Design review: an antibody Fv against a C-type lysozyme inhibitor domain-containing protein from Paracoccaceae

Target, a C-type lysozyme inhibitor domain-containing protein from Paracoccaceae: MKPFALALALLAAPAAAETFPEAQTHTFICDGGAVLRIAFISRGPDGYAVVERDGVLIPMRQLPAASGVFYVDFDEQAGWRWRGRGDEGFLARLAPDTSAEEVVVLDGCVSTRR

Starting design, an antibody Fv with a heavy chain (HC) and a light chain (LC), each numbered sequentially from its first residue: VH: QVQLVQSGAEVKKPGASVKVSCKASGYAFTHYLIHWVRQAPGQGLEYMGWIFPKDGDTNYAQKFQGRVTMTRDTSISTVYMEVRRLRSDDTAVYYCATDLIPLSVWGQGTLVTVSS VL: DIVMTQSPSSLSASVGDRVTITCRASQNIYKYLHWYQHEPGKAPKLLIYAISDLAGGVTSRFSGSGSGTDFTLTISTLQPEDFATYYCLQNLNGRATFGGGTKVDIK

Computed backbone of the complex, before any changes:
């Protein structure tokens, strides 16, 4: 949510605006009935996510994507990735030392928030 | 390993159409965009657009609106890019590229020559 | 469309030189800025994504910096294999655009 200066003719100069972080929580139901809960936290263009899976929290940072959203695990060894587009998404994992760069782990995830 | 393999070189006359294929392997084909980029002789790289193989959604660069069509066949993990009403200035090497990381893995390129 | 203005369009340099290439975007593109190396006859190669993150297998002689509308690719110590054309790319709005390219020639 972006604060703004309201410039009415009779008003004094507006106070300096601050950009507060925004947060949303989504519950996703994936193929096979698996459940992911994801907290998305953003401040302007900077984005983070925390993916909860089976009681484990996976903190992630956002990377640019041409369409939708792309989050990568802060722990490069663990290598988790969340990719979303619209109300859909999937959880993937970077495959170490293989020809495949990432592998889908939970597919067909659909947000119940709407 | 992630790989994109494109169809072979083409020679076309002005006014014709060309359809270039790009076959993907090594990743979940339907989950990621495929981009198309071209380079005419002596020119820089020019972005053409993308296709999302899962649903066939596309986004074309303004220059190519109305002349380019991108399609896919998910059964063979292949996307197609067609340019209609070819002109001599459409002579270029055409590339497909993945979106796992933006334009990170590229096909080998397809030379399309348009000459009378 | 977001216009990417890349400079210089060409340069001549010697092995061992420090090379700096700039891109300017017509609007704020945040961290949606990537750099590619292109040798004639080969497919382009991703060097740096999201301003400063090196792609896998890319030597640390390459670095990226910048923010907002102004971005820089630096080659700290030019090597013979670095003579190529370099492009910036923005992909903020789902319709990417390339800069005009910078050809790095041997002096």
């Amino acid at each position: 949510m972006k604060p703004f200066a309201l410039a009415l003719a009779l008003l004094a100069a507006p106070a300096a605006a601050e950009t507060f972080p925004e947060a949303q929580t989504h519950t996703f139901i994936c193929d096979g009935g698996a459940v992911l809960r994801i907290a998305f936290i953003s401040r302007g263009p900077d984005g983070y996510a925390v993916v909860e899976r089976d009681g484990v929290l996976i903190p992630m940072r956002q990377l640019p994507a041409a369409s939708g959203v792309f989050y990568v695990d802060f722990d490069e060894q663990a290598g988790w990735r969340w990719r979303g587009r619209g109300d859909e998404g999937f959880l993937a994992r970077l495959a170490p030392d293989t020809s495949a760069e990432e592998v889908v782990v939970l597919d067909g995830c659909v947000s119940t928030r709407r | 390993q992630v790989q994109l393999v494109q169809s072979g070189a083409e020679v076309k006359k002005p006014g014709a159409s060309v359809k270039v294929s790009c076959k993907a392997s090594g990743y979940a084909f339907t989950h990621y965009l495929i981009h198309w980029v071209r380079q005419a002789p002596g020119q820089g790289l020019e972005y053409m657009g993308w296709i999302f193989p899962k649903d066939g959604d596309t986004n074309y660069a303004q220059k190519f609106q109305g002349r380019v069509t991108m399609t896919r066949d998910t059964s063979i993990s292949t996307v197609y890019m067609e340019v209609r009403r070819l002109r001599s200035d459409d002579t270029a090497v055409y590339y497909c590229a993945t979106d796992l990381i933006p334009l990170s893995v590229w096909g080998q390129g397809t030379l399309v020559t348009v000459s009378s | 469309d977001i216009v990417m203005t890349q400079s210089p369009s060409s340069l001549s340099a010697s092995v061992g030189d420090r090379v700096t290439i700039t891109c300017r975007a017509s609007q704020n593109i945040y961290k949606y800025l990537h750099w590619y190396q292109h040798e004639p006859g080969k497919a382009p190669k991703l060097l740096i994504y999201a301003i400063s993150d090196l792609a896998g297998g890319v030597t640390s002689r390459f670095s990226g910096s910048g923010s907002g509308t102004d971005f820089t690719l630096t080659i700290s110590t030019l090597q013979p294999e670095d003579f190529a054309t370099y492009y910036c790319l923005q992909n903020l709005n789902g319709r990417a655009t390339f800069g005009g390219g910078t050809k790095v020639d041997i002096k």

Every structure and every outcome below was computed by a structure prediction model; nothing here was measured in an assay.

1. The first variant carried HC L33R, a change in CDR-H1, and it ranked far worse than the starting design, which stayed the current lead. In that lead, HC Leu33 lay against target Ala66 and Ser67, two small residues in a loop. With arginine in its place, the model could not settle on a confident placement for the binder, so no replacement contacts can be read. A likely reason is that a long, positively charged side chain is a poor substitute for a compact greasy one beside such small neighbors.

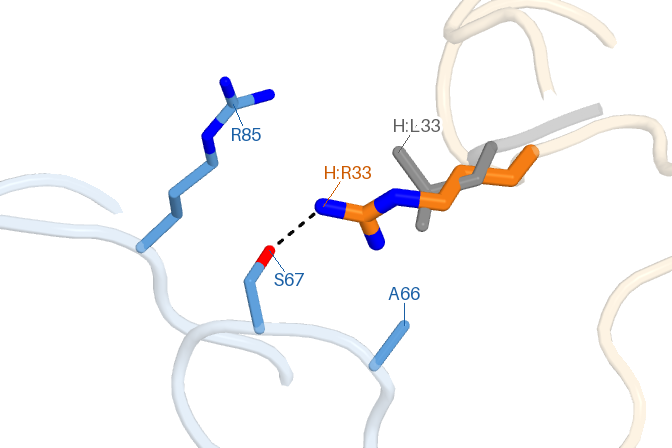
Close-up of HC L33R with target Ala66, Ser67 and Arg85; the old side chain is gray, the new one orange and the target's residues blue. In every panel, a dashed line is a polar contact in that particular model; the description keeps to bonds found in a majority of the models.

2. Next came LC A50S, in CDR-L2. This variant ranked worse, and the starting design remained the current lead. LC Ala50 had rested its small methyl group on target Pro64. Serine is only slightly larger but brings a polar hydroxyl, and the complex was no longer modelled with confidence. The extra polarity may not have suited a contact with a nonpolar proline, though without a dependable pose the contacts cannot confirm it.

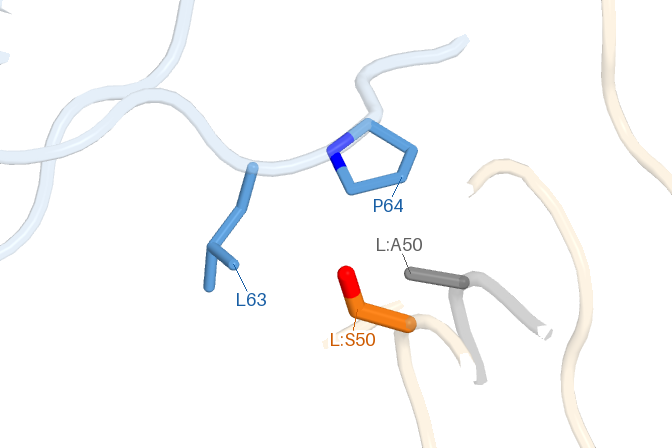
Close-up of LC A50S with target Leu63 and Pro64.

3. LC K31N changed a residue in CDR-L1, and the modelled interaction got stronger, so this variant became the current lead. Before the change, LC Lys31 made only marginal contact with target Pro64. Asn31 packed against that same proline. The probable explanation is that a shorter, uncharged side chain can rest on the proline more easily than a long, charged lysine. From here on, every variant was built with Asn31 in place.

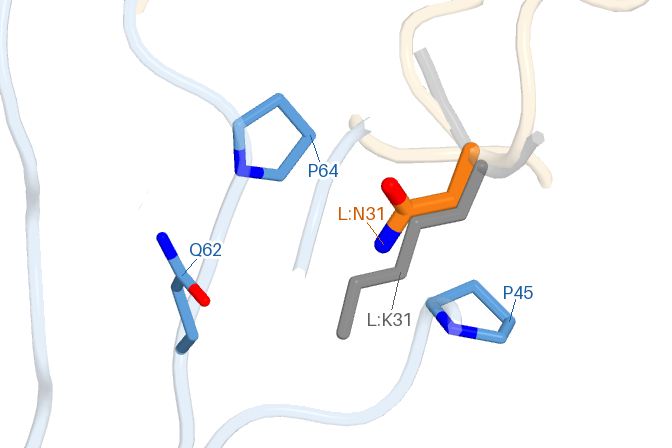
Close-up of LC K31N with target Pro45, Gln62 and Pro64.

4. HC L100V shortened a side chain in CDR-H3, and the variant ranked worse than the current lead, which was kept. The residue's main contribution had come from its backbone, which hydrogen-bonded to target Arg83. In the variant that bond was gone, and Val100 made only light contact with target Glu101 and Glu102. Leucine and valine are both nonpolar, so the loss seems to come less from a change in chemical character than from a small shift of the loop that broke the backbone bond.

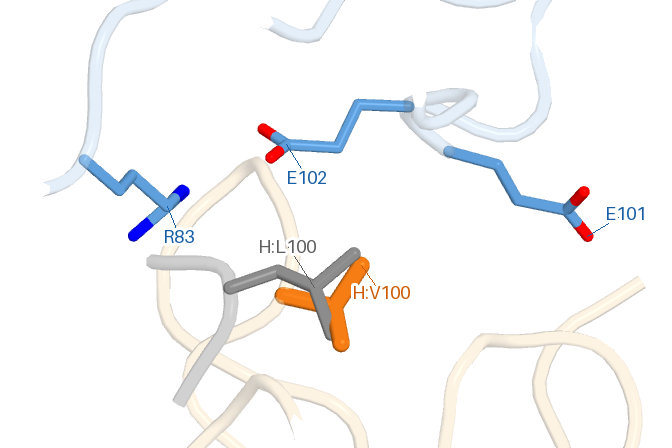
Close-up of HC L100V with target Arg83, Glu101 and Glu102.

5. With HC D57W, in CDR-H2, the modelled interaction became far weaker, and the lead did not change. HC Asp57 had formed a salt bridge with target Arg85, an arginine that HC Asp55 also engaged. Tryptophan has no negative charge to offer and is much bulkier, and the model no longer gave a trustworthy pose. Losing an acid that faced an arginine is the simplest reading, although the added bulk could have contributed as well.

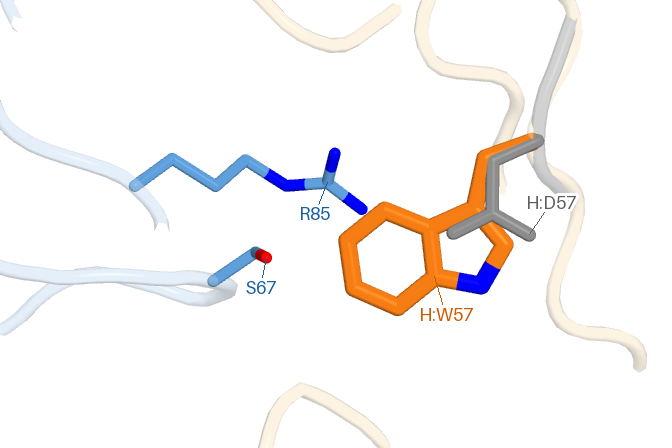
Close-up of HC D57W, with the variant laid onto the earlier design's pose, and target Ser67 and Arg85.

6. HC D99A removed an acidic side chain from CDR-H3, and the variant ranked far worse, leaving the current lead in place. The size of that drop is not explained by direct contacts: HC Asp99 had only grazed target Ala66 and Arg83. Once it was alanine, no reliable placement of the binder emerged. The aspartate may have mattered through its negative charge near Arg83, or by helping the loop hold its shape, and this variant could not separate the two.

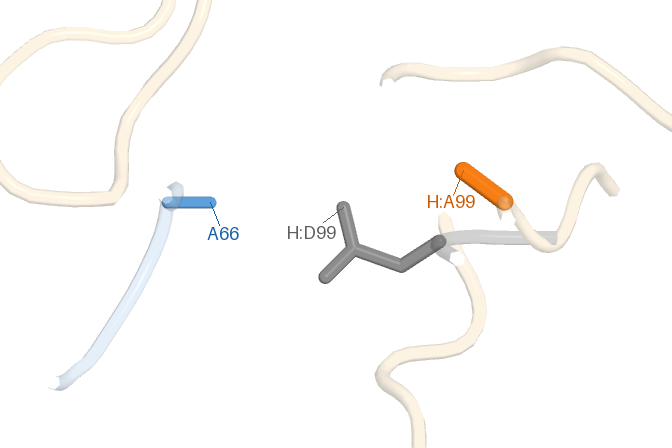
Close-up of HC D99A, with the variant laid onto the earlier design's pose, and target Ala66.

7. HC I101W put a large aromatic residue near the tip of CDR-H3, and the variant ranked about level with the current lead, so it was not carried forward. HC Ile101 had packed on target Phe70. Trp101 kept that contact and also reached target Leu63 and Arg81. The wider contact brought no predicted gain, perhaps because fitting so large a side chain carried a cost that offset it. The contacts alone do not show where such a cost would arise.

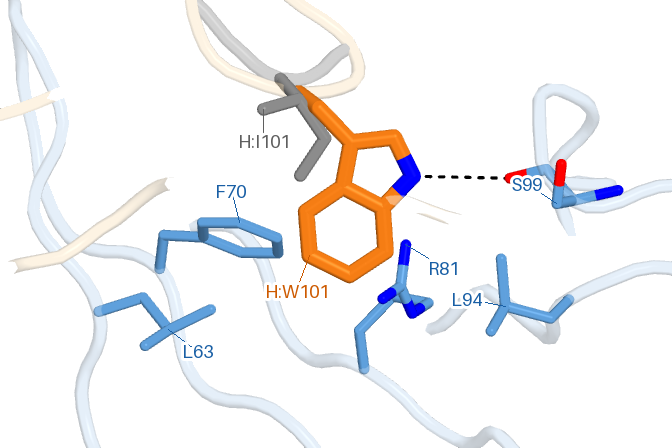
Close-up of HC I101W with target Leu63, Phe70, Arg81, Leu94 and Ser99.

8. LC Y32R, in CDR-L1, ranked far worse, and the current lead stood. LC Tyr32 had placed its aromatic ring against target Pro64, a classic pairing in protein interfaces. Arginine is long and flexible, carries a positive charge and has no ring, and the model lost confidence in how the two proteins fit together. The likely reason is that the proline lost a flat aromatic partner and gained a charge it could not use.

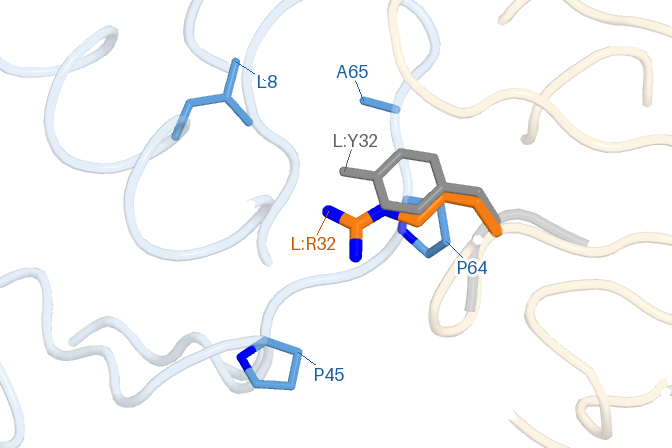
Close-up of LC Y32R, with the variant laid onto the earlier design's pose, and target Pro45, Pro64 and Ala65.

9. LC G56F added a large side chain to CDR-L2, where there had been none, and the modelled interaction got stronger. The variant became the current lead, now carrying both Asn31 and Phe56 in the light chain. LC Gly56 had made no lasting contact with the target. Phe56 packed on target Thr98, Ser99 and Ala100, a loop of small residues. The improvement probably came from nonpolar surface filling a place where the light chain had previously offered nothing.

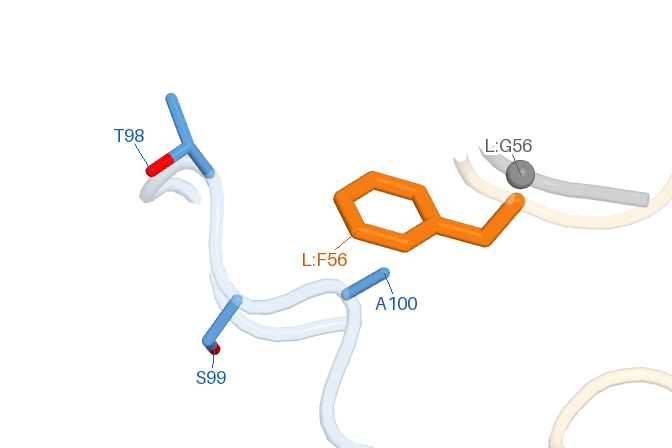
Close-up of LC G56F with target Thr98, Ser99 and Ala100.

10. HC Y32I replaced an aromatic residue in CDR-H1, and the variant ranked far worse than the current lead, which was retained. HC Tyr32 had been doing several jobs at once: it packed on target Arg83, Phe90 and Glu102, and it hydrogen-bonded to Glu102. Ile32 kept only the packing on Arg83. Isoleucine has neither a ring nor a hydroxyl, which fits the loss of both the hydrogen bond and the wider contact.

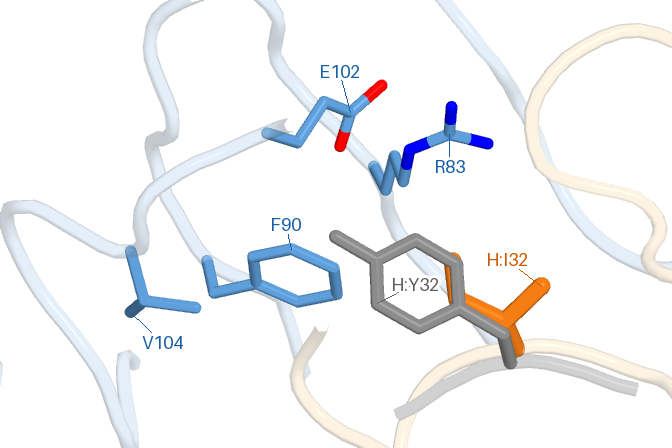
Close-up of HC Y32I with target Arg83, Phe90, Glu102 and Val104.

11. LC Y49W exchanged one aromatic residue for a larger one at a framework position beside CDR-L2. It ranked worse, and the lead was unchanged. LC Tyr49 had packed on target Leu63; Trp49 kept that contact and added target Phe70. On contacts alone this should have helped, so they do not explain the result. One possibility is that the bulkier ring system strained its surroundings.

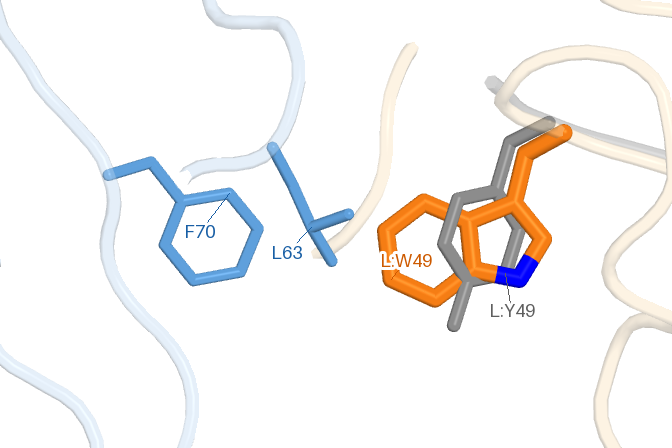
Close-up of LC Y49W with target Leu63 and Phe70.

12. LC A50L returned to the CDR-L2 alanine, this time with a larger nonpolar side chain, and the modelled interaction became far weaker. The current lead stayed. Leu50 left target Pro64 and packed on target Leu63 instead. Around it, LC Asn31 and LC His34 lost their packing on Pro64, and LC Tyr49 lost its packing on Leu63. Greasiness alone was evidently not enough here; the extra bulk probably pushed the light chain away from its former seat.

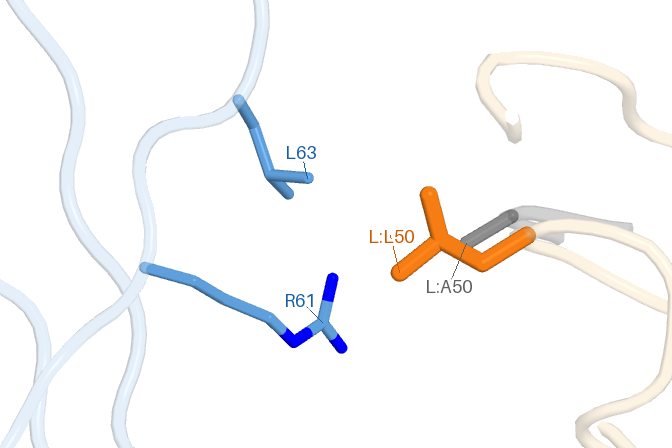
Close-up of LC A50L, with the old binder laid onto the new pose, and target Arg61 and Leu63.

13. HC I101T revisited the CDR-H3 position that had been tried as tryptophan, now with a smaller, more polar residue. The modelled interaction got stronger, and the variant became the current lead. Thr101 still packed on target Phe70, as isoleucine had, and its backbone now hydrogen-bonded to target Arg81. Nearby, HC Pro102 came to pack on target Leu94 and HC Leu103 on target Ala100. The smaller side chain may have let the loop settle closer to the target, which would account for new contacts at residues that were not themselves changed.

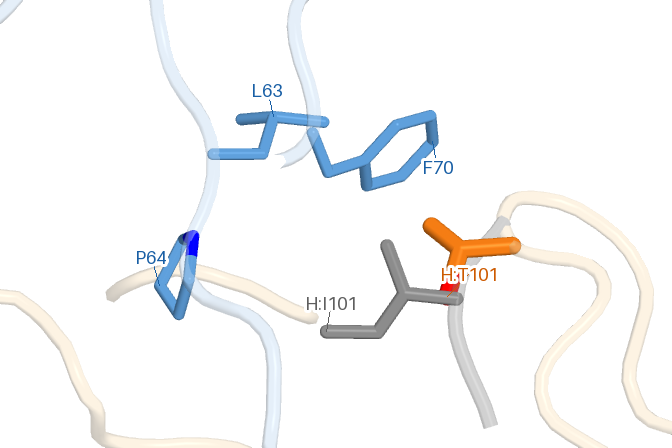
Close-up of HC I101T with target Leu63, Pro64 and Phe70.

14. LC Y49I took the aromatic ring away from the framework position next to CDR-L2, and the variant ranked far worse. The lead was kept. LC Tyr49 had packed on target Leu63, whereas Ile49 made no steady contact with the target. The effects reached the heavy chain too: HC Thr101 lost its backbone bond to Arg81, and HC Pro102 and HC Leu103 lost their packing. Two contacts seen in the starting design reappeared, HC Val2 on target Glu101 and the HC Leu100 backbone bond to Arg83, but they did not make up the difference. Isoleucine is probably too short and lacks the flat ring needed to reach Leu63.

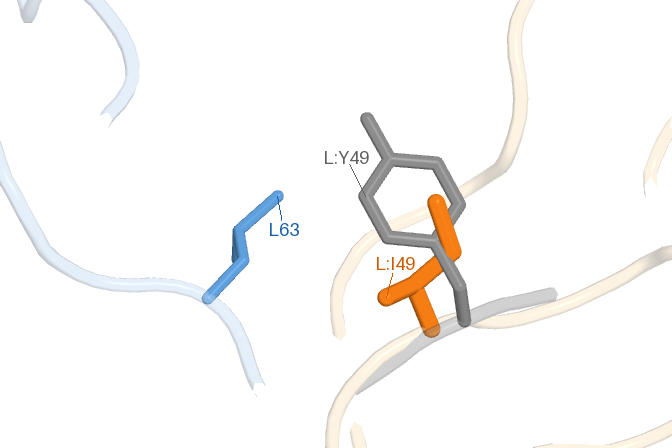
Close-up of LC Y49I with target Leu63.

15. HC D99N tested the CDR-H3 aspartate again, with a side chain of nearly the same size but no charge. It ranked far worse, and the lead did not move. HC Asp99 had only lightly touched target Arg83, and with asparagine the model offered no dependable pose. Since asparagine matches aspartate closely in size, this variant points to the negative charge as the feature that mattered. Whether the charge acted on Arg83 or within the antibody loop remains open.

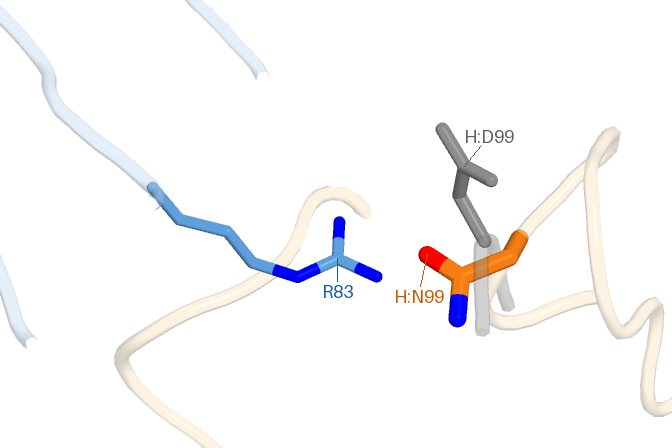
Close-up of HC D99N, with the variant laid onto the earlier design's pose, and target Arg83.

16. LC A50D placed an acid at the CDR-L2 alanine, and the modelled interaction became far weaker, so the current lead held. LC Ala50 had packed on target Pro64. With Asp50, the arrangement of the complex could not be predicted with confidence. A negative charge has little to gain from a proline, and that mismatch is the likeliest reason, even though target Arg61 lies in the neighborhood.

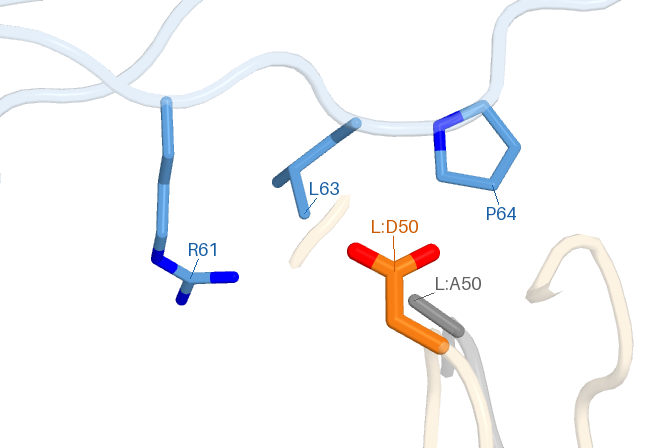
Close-up of LC A50D, with the variant laid onto the earlier design's pose, and target Arg61, Leu63 and Pro64.

17. LC N31K put the original lysine back into CDR-L1, in a design that had changed elsewhere since. The variant ranked worse, and Asn31 stayed in the lead. Its packing on target Pro64 shrank to the faint contact that lysine had made at the outset. The same preference therefore appeared in both directions and in two different backgrounds, which supports the view that a short, neutral side chain suits this proline better than a long, charged one.

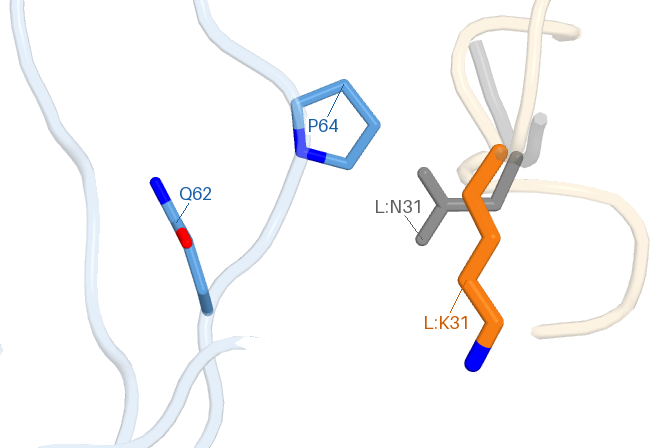
Close-up of LC N31K with target Gln62 and Pro64.

18. HC L103R, in CDR-H3, ranked about the same as the current lead, which was therefore kept. HC Leu103 had packed on target Ala100. Arg103 gave up that contact, and its side chain hydrogen-bonded to the backbone of target Ser99 instead. One modest contact seems to have been traded for another of similar worth, so the two residues look interchangeable in the model.

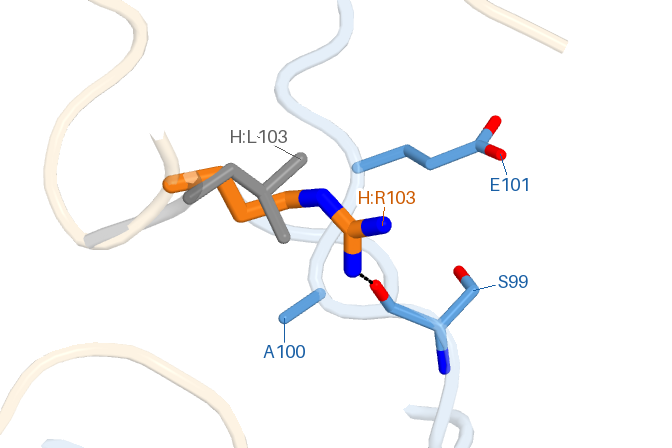
Close-up of HC L103R with target Ser99, Ala100 and Glu101.

The overall best design was the last lead, which differs from the starting design by LC K31N, LC G56F and HC I101T. It ranked far better than the starting design, and its interface was modelled with confidence.

Final design, HC then LC: VH: QVQLVQSGAEVKKPGASVKVSCKASGYAFTHYLIHWVRQAPGQGLEYMGWIFPKDGDTNYAQKFQGRVTMTRDTSISTVYMEVRRLRSDDTAVYYCATDLTPLSVWGQGTLVTVSS VL: DIVMTQSPSSLSASVGDRVTITCRASQNIYNYLHWYQHEPGKAPKLLIYAISDLAFGVTSRFSGSGSGTDFTLTISTLQPEDFATYYCLQNLNGRATFGGGTKVDIK

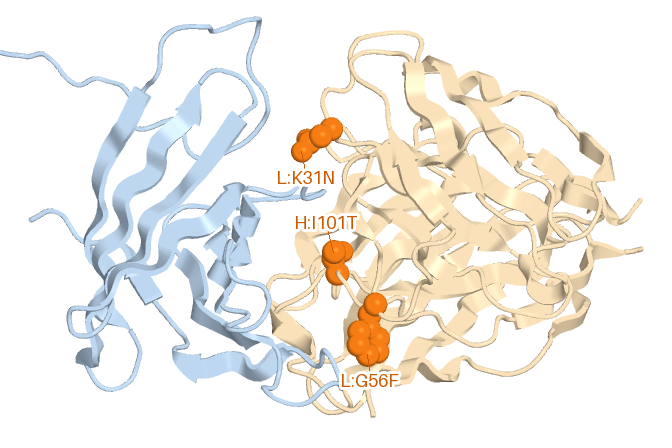
The whole final complex, with the target in pale blue, the binder in pale orange and the side chains that differ from the start shown as orange spheres.

What this target wants from a binder, as far as the predictions go, is a set of acids for its arginines and a close, mostly nonpolar fit around its proline and leucine. On the heavy chain, the predictions favor keeping Asp57 opposite target Arg85, where Asp55 also forms a salt bridge. They favor a negative charge at HC 99 as well, since both alanine and asparagine failed there in the model, although the direct contacts do not show why. HC 32 calls for tyrosine, which combines a ring with a hydrogen bond to target Glu102. HC 33 favors leucine beside Ala66 and Ser67, and arginine should be avoided there.

In CDR-H3, HC 100 favored leucine over valine when tested in an earlier lead. Its backbone bond to Arg83 is absent from the final interface, however, so that preference may depend on how the loop sits. HC 101 favors a small residue, threonine, over isoleucine, while tryptophan gained nothing over isoleucine despite touching more of the target. HC 103 appears tolerant, with leucine and arginine predicted to do about equally well.

On the light chain, much of the fit centers on target Pro64. Position 31 wants a short, neutral side chain such as asparagine, and position 32 wants tyrosine rather than arginine. Position 50 should stay alanine: serine, aspartate and leucine all ranked worse, so both polarity and bulk are best avoided. Position 49 wants tyrosine against Leu63, because the larger tryptophan and the ringless isoleucine each ranked worse. Position 56 rewards a large aromatic side chain, phenylalanine, over the loop from Thr98 to Ala100.

Several other contacts in the final model were never varied, among them the salt bridges from HC Lys54 to target Glu88 and from LC Asp53 to target Arg61, and the hydrogen bond from HC His31 to target Asp107. Their charges and polarity suit their partners, but how much each one matters is still untested, even in the model. The broader lesson is that more contact did not reliably mean a better rank: the two tryptophan variants that widened their contacts brought no gain, while a smaller residue at HC 101 came with new contacts along the loop.